# Fitting a nanobody to a DUF3887 domain-containing protein

How can a binder cover greasy side chains while satisfying the polar groups beside them? Our site, on a DUF3887 domain-containing protein from Bacillaceae, mixes hydrophobic and acidic residues on helices next to a strand offering backbone hydrogen bonds. All structures and binding outcomes here are predictions, with no measurements behind them.

The target: MKKYIIMMIITGLLILTGCNSNGGEEQEANGMNGTEENVNGEIEDDNGIDHEQAVAIAEEYISHLSQGDFEIAYDFFNEVMKAEIEVSELGDIWETLESQVGTYIDQDFNSTQEVENYKVVLINGLFDGADVVFTVTIDTNYEIAGFFVQ

The starting nanobody: QVQLQESGGGLVQAGGSLRLSCAASGHTSSIYAVGWFRQAPGKEREFVGAIGWSLAITSYADSVKDRFTISRDNAKNTVYLEMNNLKPEDTAVYYCAAGRPSFFPSKRADEYDYWGQGTQVTVSS

Co-folded model of the target and the binder:
Amino acid sequence: MKKYIIMMIITGLLILTGCNSNGGEEQEANGMNGTEENVNGEIEDDNGIDHEQAVAIAEEYISHLSQGDFEIAYDFFNEVMKAEIEVSELGDIWETLESQVGTYIDQDFNSTQEVENYKVVLINGLFDGADVVFTVTIDTNYEIAGFFVQ
Amino acid sequence: QVQLQESGGGLVQAGGSLRLSCAASGHTSSIYAVGWFRQAPGKEREFVGAIGWSLAITSYADSVKDRFTISRDNAKNTVYLEMNNLKPEDTAVYYCAAGRPSFFPSKRADEYDYWGQGTQVTVSS
């Protein structure tokens, strides 16, 4: 049992639009080595999904949701996700989330996990009433195959 | 390892209301979402709605949107389906299901690992 949830309470004015983005800096790292501490190779390339690219996509998706850009966020979905949910439903989900935890303030990368042919990206979401953890699942085509909030 | 028990079904006149309960017990830390499904005689089982276990984020089938509400009571490990303005076509056996879907909340029955035995709802005209 791991303690992934980080409680970050930021006492500040919430901004309806464009509040901020941490990491606006596009960094050209050598994308092959993001989280590599690897023991020995068996972890690198195990499912062919680049860490930095998966994290960037997941962060960009949440940022679009936070701006109310639901059609743009929806375009990140793979075909299976699009068959399961409509753009309007994605918007309703976000609005319901904010009705329970308050207005979005910021996000911060938490961790990644690899499951089969997916990279699961966990992102902390800071809202003015509570914090949540977003789980964004990225497939081998760098599209979103799953989205969950806890 | 998770057990689900529905209750609250019965006979009701068209236009009436019922509230179904789904009580969860056992290893509930493995539950990410609870879905409600229904099956009318001679028909395939269909999605009604779902709610996230930790956050009360919901999704509903178009046929019940605006009439049905799903809610959760954390202290009782219980999810409710409040059905208002019931119509004869709502007659069915209603099942609750719990699982760990890859999308939230999922409409797919195969993403739910645990199922209750169902409760009958009959809406007469």
């Amino acid at each position: 049992m791991k303690k992934y949830i980080i409680m970050m309470i930021i006492t500040g004015l919430l901004i309806l639009t464009g509040c901020n983005s941490n990491g606006g800096e596009e960094q050209e790292a050598n994308g092959m080595n993001g989280t590599e501490e690897n023991v020995n190779g068996e972890i690198e390339d195990d499912n062919g999904i680049d860490h930095e690219q998966a994290v960037a996509i997941a962060e960009e998706y949440i940022s679009h949701l936070s701006q109310g850009d639901f059609e743009i966020a929806y375009d990140f979905f793979n075909e299976v996700m699009k068959a399961e949910i409509e753009v309007s439903e994605l918007g309703d989900i976000w609005e319901t989330l904010e009705s329970q935890v308050g207005t979005y303030i910021d996000q911060d990368f938490n961790s990644t996990q690899e499951v089969e042919n997916y990279k699961v990206v966990l992102i902390n979401g800071l809202f003015d009433g509570a914090d949540v953890v977003f789980t964004v699942t990225i497939d081998t085509n760098y599209e979103i195959a799953g989205f969950f909030v806890q | 390892q998770v057990q689900l028990q529905e209750s609250g079904g019965g006979l009701v006149q068209a236009g009436g209301s019922l509230r179904l309960s789904c009580a969860a017990s056992g290893h509930t830390s493995s539950i990410y979402a609870v879905g409600w499904f229904r099956q009318a005689p001679g028909k395939e089982r269909e999605f009604v709605g779902a709610i996230g276990w930790s956050l009360a984020i919901t999704s509903y089938a178009d046929s019940v949107k605006d009439r049905f509400t799903i809610s959760r009571d954390n202290a009782k490990n219980t999810v409710y389906l409040e059905m208002n303005n019931l119509k004869p076509e709502d007659t069915a056996v209603y099942y609750c299901a719990a699982g760990r879907p890859s999308f939230f909340p999922s409409k797919r029955a195969d993403e739910y690992d645990y199922w209750g035995q169902g409760t009958q709802v009959t809406v007469s005209s």

Numbering is sequential along each chain, not by an antibody scheme, and mutations always belong to the binder. Initially, its CDR3 residues Ser102 and Phe104 pair backbones with target Phe147, flanked by contacts from CDR1 and CDR2.

## Leu55→Trp/Glu111→His

Would you expect this variant to keep, gain or lose binding? It is predicted to lose heavily. Leu55 in CDR2 rests against target Val149 and Gln150, while Glu111 in CDR3 has no steady partner. Tryptophan may be too bulky, but the variant gives no reliable pose to inspect.

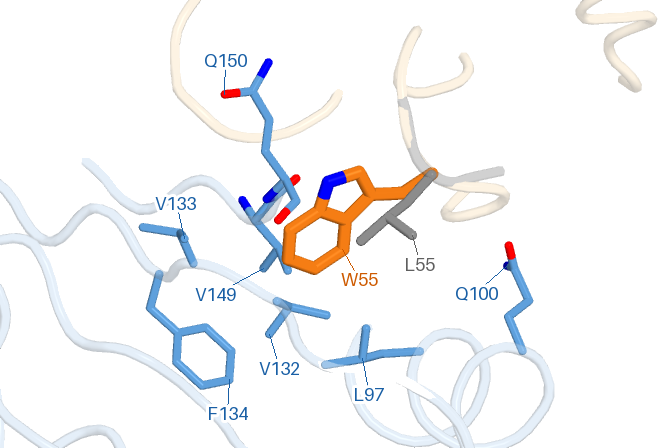
Leu55→Trp, overlaid on the earlier pose, has the old side chain in gray, the new in orange, and target residues including Val149 and Gln150 in blue. The close-ups each come from a single predicted structure, whose polar contacts are dashed; the text goes by what most predictions agree on, which may be fewer bonds.

## Leu55→Ile/Ala109→Glu

Would you agree that this pair beats the running best? Yes, it is predicted to bind better, and both mutations carry forward. Ile55 keeps target Gln150 and trades Val149 for Leu97 and Val132, plausible partners for a branched hydrocarbon. Position 109 in CDR3 makes no steady contact either way.

The pose shifts: binder Lys107 gains a salt bridge to target Glu84, while binder Phe104 loses its backbone pairing. Neither mutation can take sole credit.

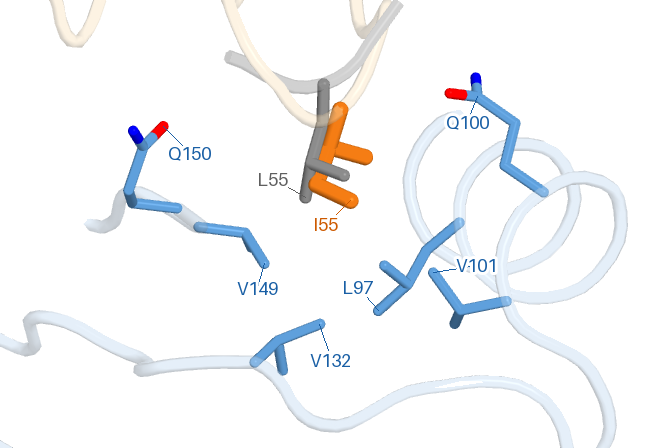
Leu55→Ile appears with target Leu97, Val132, Val149 and Gln150.

## Ser54→Leu/Phe103→Tyr

Is binding increased, decreased or unchanged? Modelled binding is greatly decreased, with no dependable pose. In the running best, CDR2's Ser54 hydrogen-bonds to target Gln150, and CDR3's Phe103 lies against target Tyr118, Thr137 and Ala145. Removing one hydroxyl or burying another could be responsible.

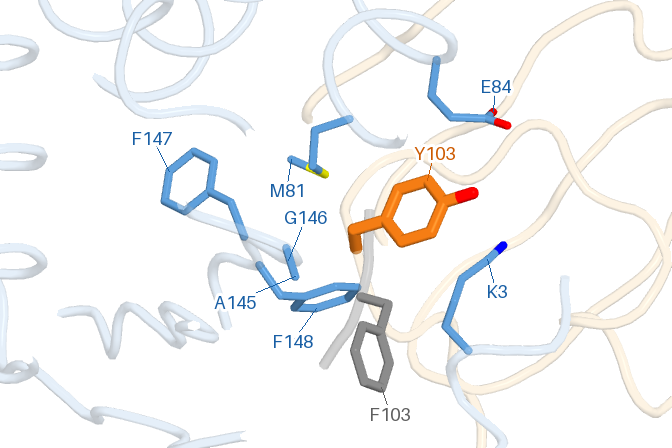
Phe103→Tyr is drawn with target Met81, Ala145 and Phe147.

## Ser102→Arg/Phe104→Tyr/Pro105→Tyr

How does affinity respond to these CDR3 mutations? Predicted affinity rises sharply, and all three join the running best. Where Ser102 makes a backbone hydrogen bond to target Thr137, Arg102 bonds to the backbones of target Ala145 and Phe147. Position 104 leaves target Met81, Ile85, Ile93 and Phe147 to lie on Phe148 and hydrogen-bond to Val149's backbone.

Binder Phe103 takes over the vacated hydrophobic patch, and position 105 exchanges target Glu84 for Ile85, Glu89 and Ile93. The shifted loop seems to satisfy strand and helices together, though no mutation is isolated.

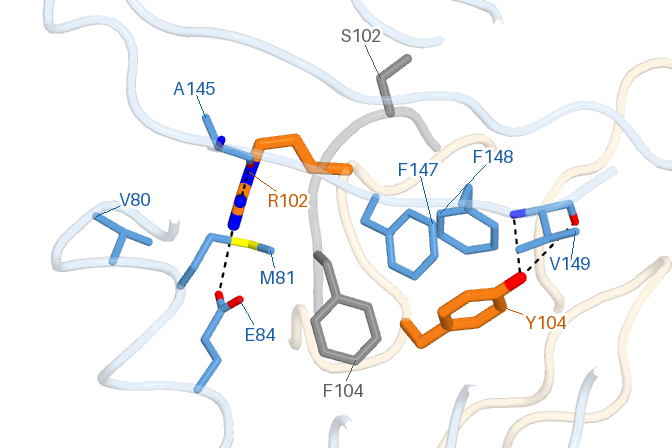
Ser102→Arg/Phe104→Tyr appears with target Met81, Ala145, Phe147, Phe148 and Val149.

## Tyr32→Ala/Asp113→Trp

Is it true that this pair costs binding? Yes, the predicted loss is large, and the pose becomes uncertain. Tyr32 in CDR1 covers target Phe148 and Gln150, and Asp113 in CDR3 touches target Ile6. Alanine probably cannot replace the ring's packing, although the added tryptophan may also interfere.

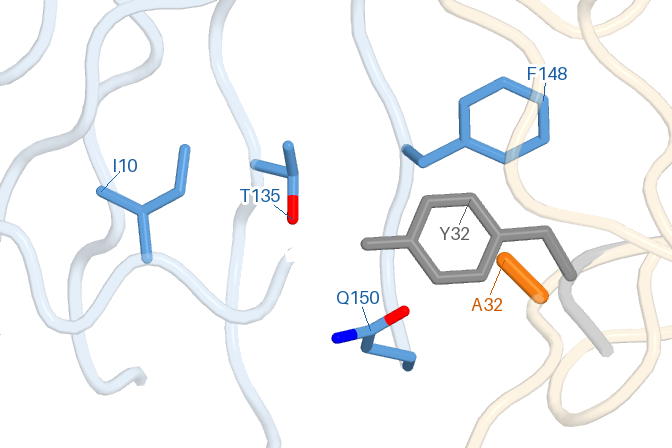
Tyr32→Ala is shown with target Thr135, Phe148 and Gln150.

## Tyr32→Trp/Phe103→Leu/Tyr105→Leu

Should we expect binding to be kept, gained or lost? Much is predicted to be lost. Trp32 keeps tyrosine's partners and adds a hydrogen bond to target Gln150. In the shifted pose, however, Leu103 lacks target Ile93 and Phe147, and Leu105 has no steady contact. Thinner coverage of the hydrophobic patch may outweigh the new bond.

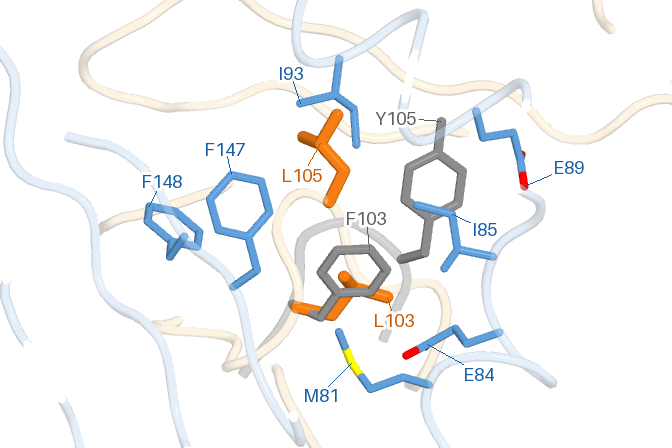
Phe103→Leu/Tyr105→Leu appears with target Met81, Ile85, Ile93 and Phe147.

## Tyr32→Thr/Glu111→Val

Would you call this a better binder than the running best? No, it is modelled as far worse and cannot be placed reliably. Threonine keeps a hydroxyl but lacks the ring that meets target Phe148 and Gln150. That suggests the ring matters, though binder Glu111, without steady contacts, could act indirectly.

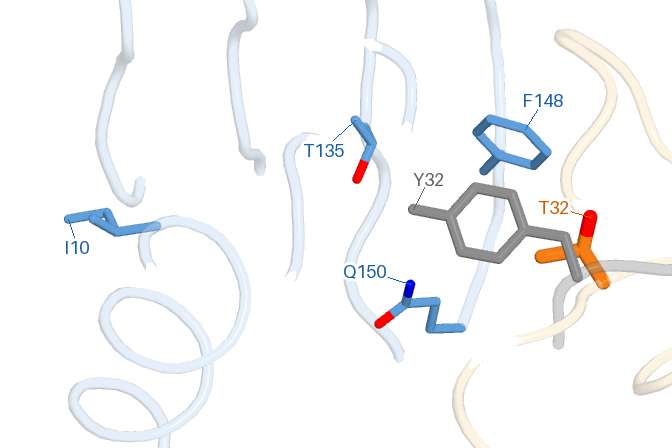
Tyr32→Thr is drawn with target Thr135, Phe148 and Gln150.

## Ala56→Val/Asp110→Asn

Does binding increase, decrease or stay put? Computed binding decreases steeply, and no trustworthy pose emerges. Ala56 in CDR2 only grazes target Thr96 and Gln100, and Asp110 in CDR3 has no steady partner, so the contacts do not explain this round.

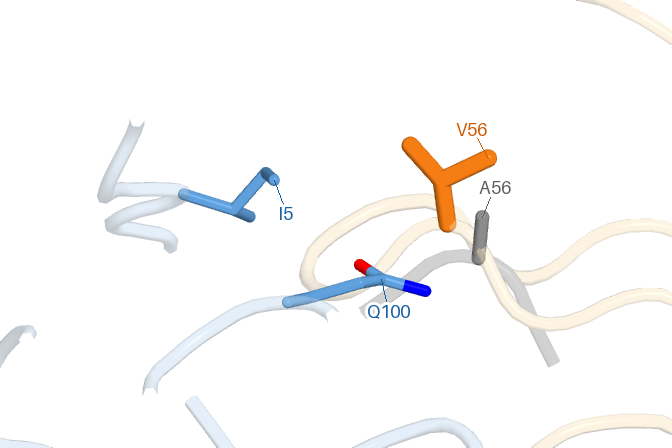
Ala56→Val appears with target Ile5 and Gln100.

## Ser106→Arg/Tyr114→Thr

What happens to affinity with this CDR3 pair? Predicted affinity falls a long way. Ser106 brushes target Glu84, but arginine makes no steady contact despite its complementary charge. Position 114 is disengaged before and after. The binder adopts a different pose, for reasons the contacts leave unclear.

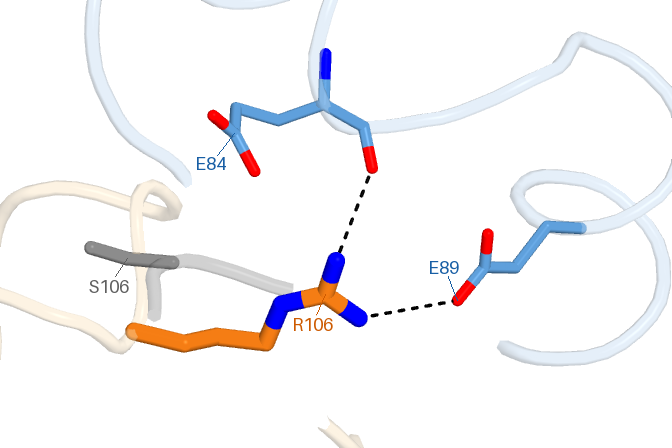
Ser106→Arg is shown with target Glu84 and Glu89.

## Tyr32→Trp/Tyr104→Glu

Would these mutations cost the binder some grip? Yes, predicted binding is weaker. Trp32 adds target Thr135 and a hydrogen bond to Gln150. Glu104 retains target Phe148 and the bond to Val149, and reaches Ile93. Yet the shift pulls binder Phe103 off target Ile85, Ile93 and Phe147, so local gains may come at a neighbour's expense.

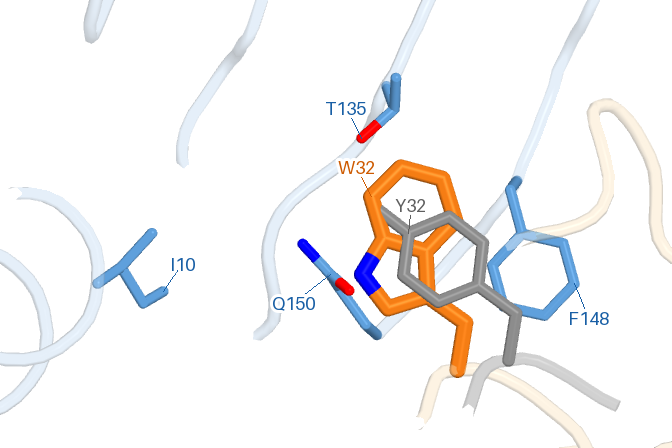
Tyr32→Trp appears with target Thr135, Phe148 and Gln150.

## Ile31→Val/Ser54→Ala/Ile57→Leu

Is this variant likely to keep, gain or lose binding? A large loss is predicted, with no convincing pose. Ile31 in CDR1 skims target Gln150, binder Ser54 hydrogen-bonds to it, and Ile57 in CDR2 sits against target Ile93 and Thr96. Altered shape or the missing hydroxyl may matter, but this round cannot separate them.

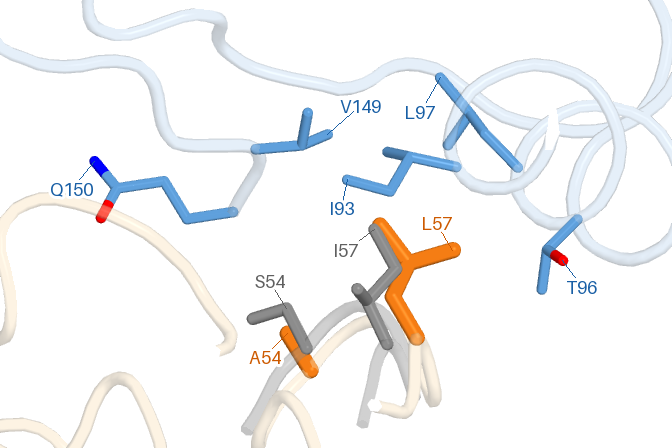
Ser54→Ala/Ile57→Leu is drawn with target Ile93, Thr96 and Gln150.

## Ala56→Asn/Tyr104→Leu

Do you agree that this pair improves on the running best? The prediction disagrees: it binds far worse. Position 56 goes from grazing target Gln100 to making a backbone hydrogen bond with it. Leu104 touches target Phe148 and Val149 but loses tyrosine's hydrogen bond, and binder Pro101 slips off target Phe148. A looser hold on the strand may be the cause.

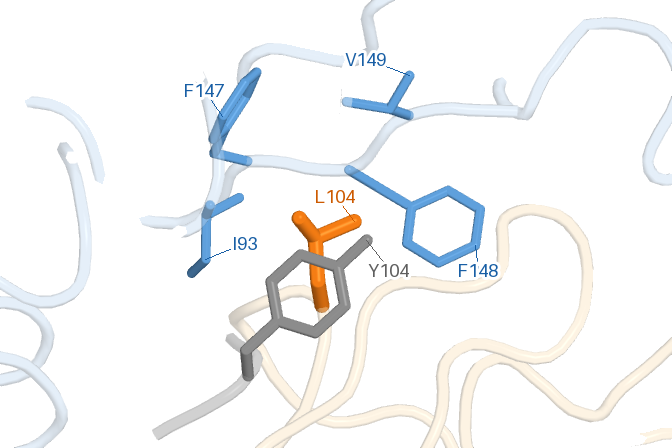
Tyr104→Leu appears with target Phe147, Phe148 and Val149.

## Ile31→Leu/Arg102→Tyr/Tyr105→Leu

Would you class binding as increased, decreased or unchanged? It is strongly decreased in the model. Tyr102 keeps the backbone pairing with target Phe147 and touches Ile10, but lacks arginine's bond to target Ala145. Neither Leu31 nor Leu105 holds a steady contact, and binder Tyr104 loses its bond to target Val149. These losses may add up.

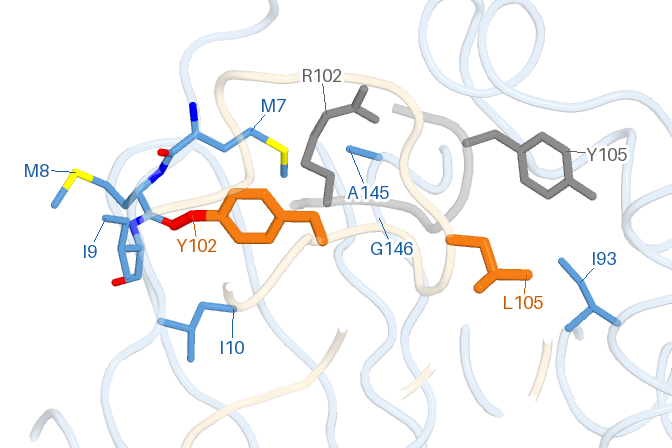
Arg102→Tyr/Tyr105→Leu is shown with target Ile10, Ile93 and Ala145.

## Tyr105→Ser/Tyr114→Asp

Where does affinity go now? Predicted affinity holds roughly steady, and the running best stays. Ser105 replaces tyrosine's helix packing with a hydrogen bond to target Glu89, perhaps compensating in a way leucine cannot. Position 114 remains disengaged. The shifted binder also loses Ser54's bond to target Gln150, suggesting that bond is dispensable here.

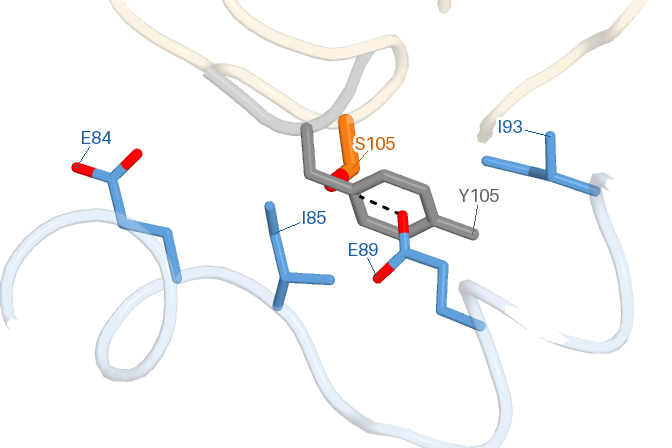
Tyr105→Ser appears with target Ile85, Glu89 and Ile93.

## Tyr104→Gly/Asp110→Thr

Is it true or false that this pair sacrifices binding? True, the computed loss is large. In a different pose, Gly104 only skims target Gly146, Phe147 and Phe148, without tyrosine's packing or hydrogen bond. Glycine may also loosen the loop. Position 110 still has no steady contact, though an indirect effect remains possible.

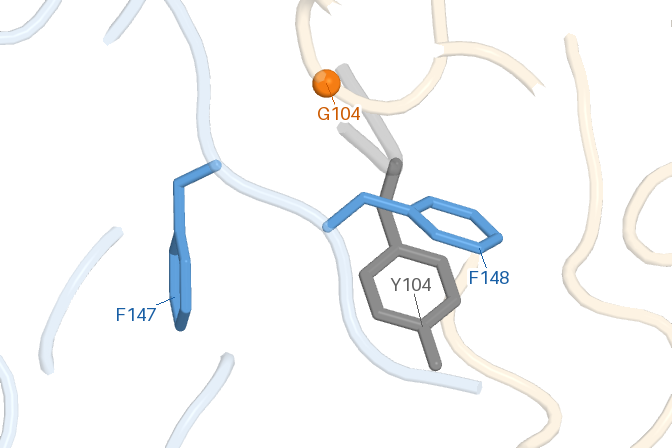
Tyr104→Gly is drawn with target Phe147 and Phe148, the old binder overlaid on the new pose.

## What does this target want?

The overall best carries Leu55→Ile/Ser102→Arg/Phe104→Tyr/Pro105→Tyr/Ala109→Glu. It is predicted to bind far better than the start, with moderate confidence in its interface.

Its sequence: QVQLQESGGGLVQAGGSLRLSCAASGHTSSIYAVGWFRQAPGKEREFVGAIGWSIAITSYADSVKDRFTISRDNAKNTVYLEMNNLKPEDTAVYYCAAGRPRFYYSKREDEYDYWGQGTQVTVSS

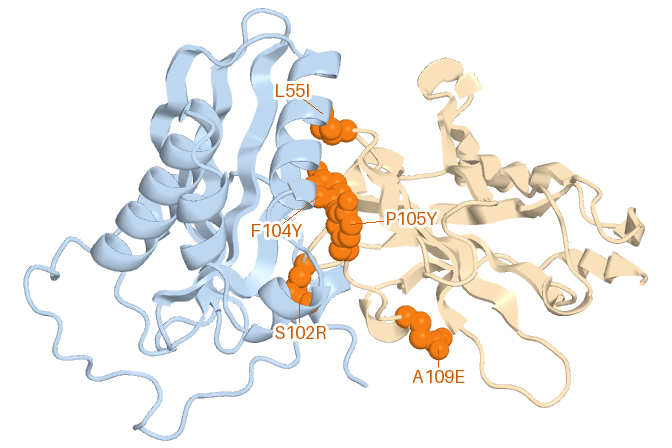
The final complex shows the target in pale blue, the binder in pale orange, and side chains differing from the start as orange spheres.

The predictions favor a CDR3 that grips both strand and helices. That means arginine at 102, bonding to the backbones of target Ala145 and Phe147; phenylalanine at 103, covering target Met81, Ile85 and Ile93; and tyrosine at 104, combining packing on target Phe148 with a bond to Val149. Position 105 appears to accept tyrosine or a hydrogen-bonding serine.

Around that core, they favor binder Tyr32 against target Phe148, a small polar residue at 54 beside target Gln150, and isoleucines at 55 and 57 against target Leu97 and Ile93. Because mutations come in groups, these preferences are inferences. With that caution, the predictions argue against replacing binder Tyr32 or Tyr104, putting leucine at 103 or 105, crowding CDR2, or buying new contacts by pulling binder Phe103 off its hydrophobic patch.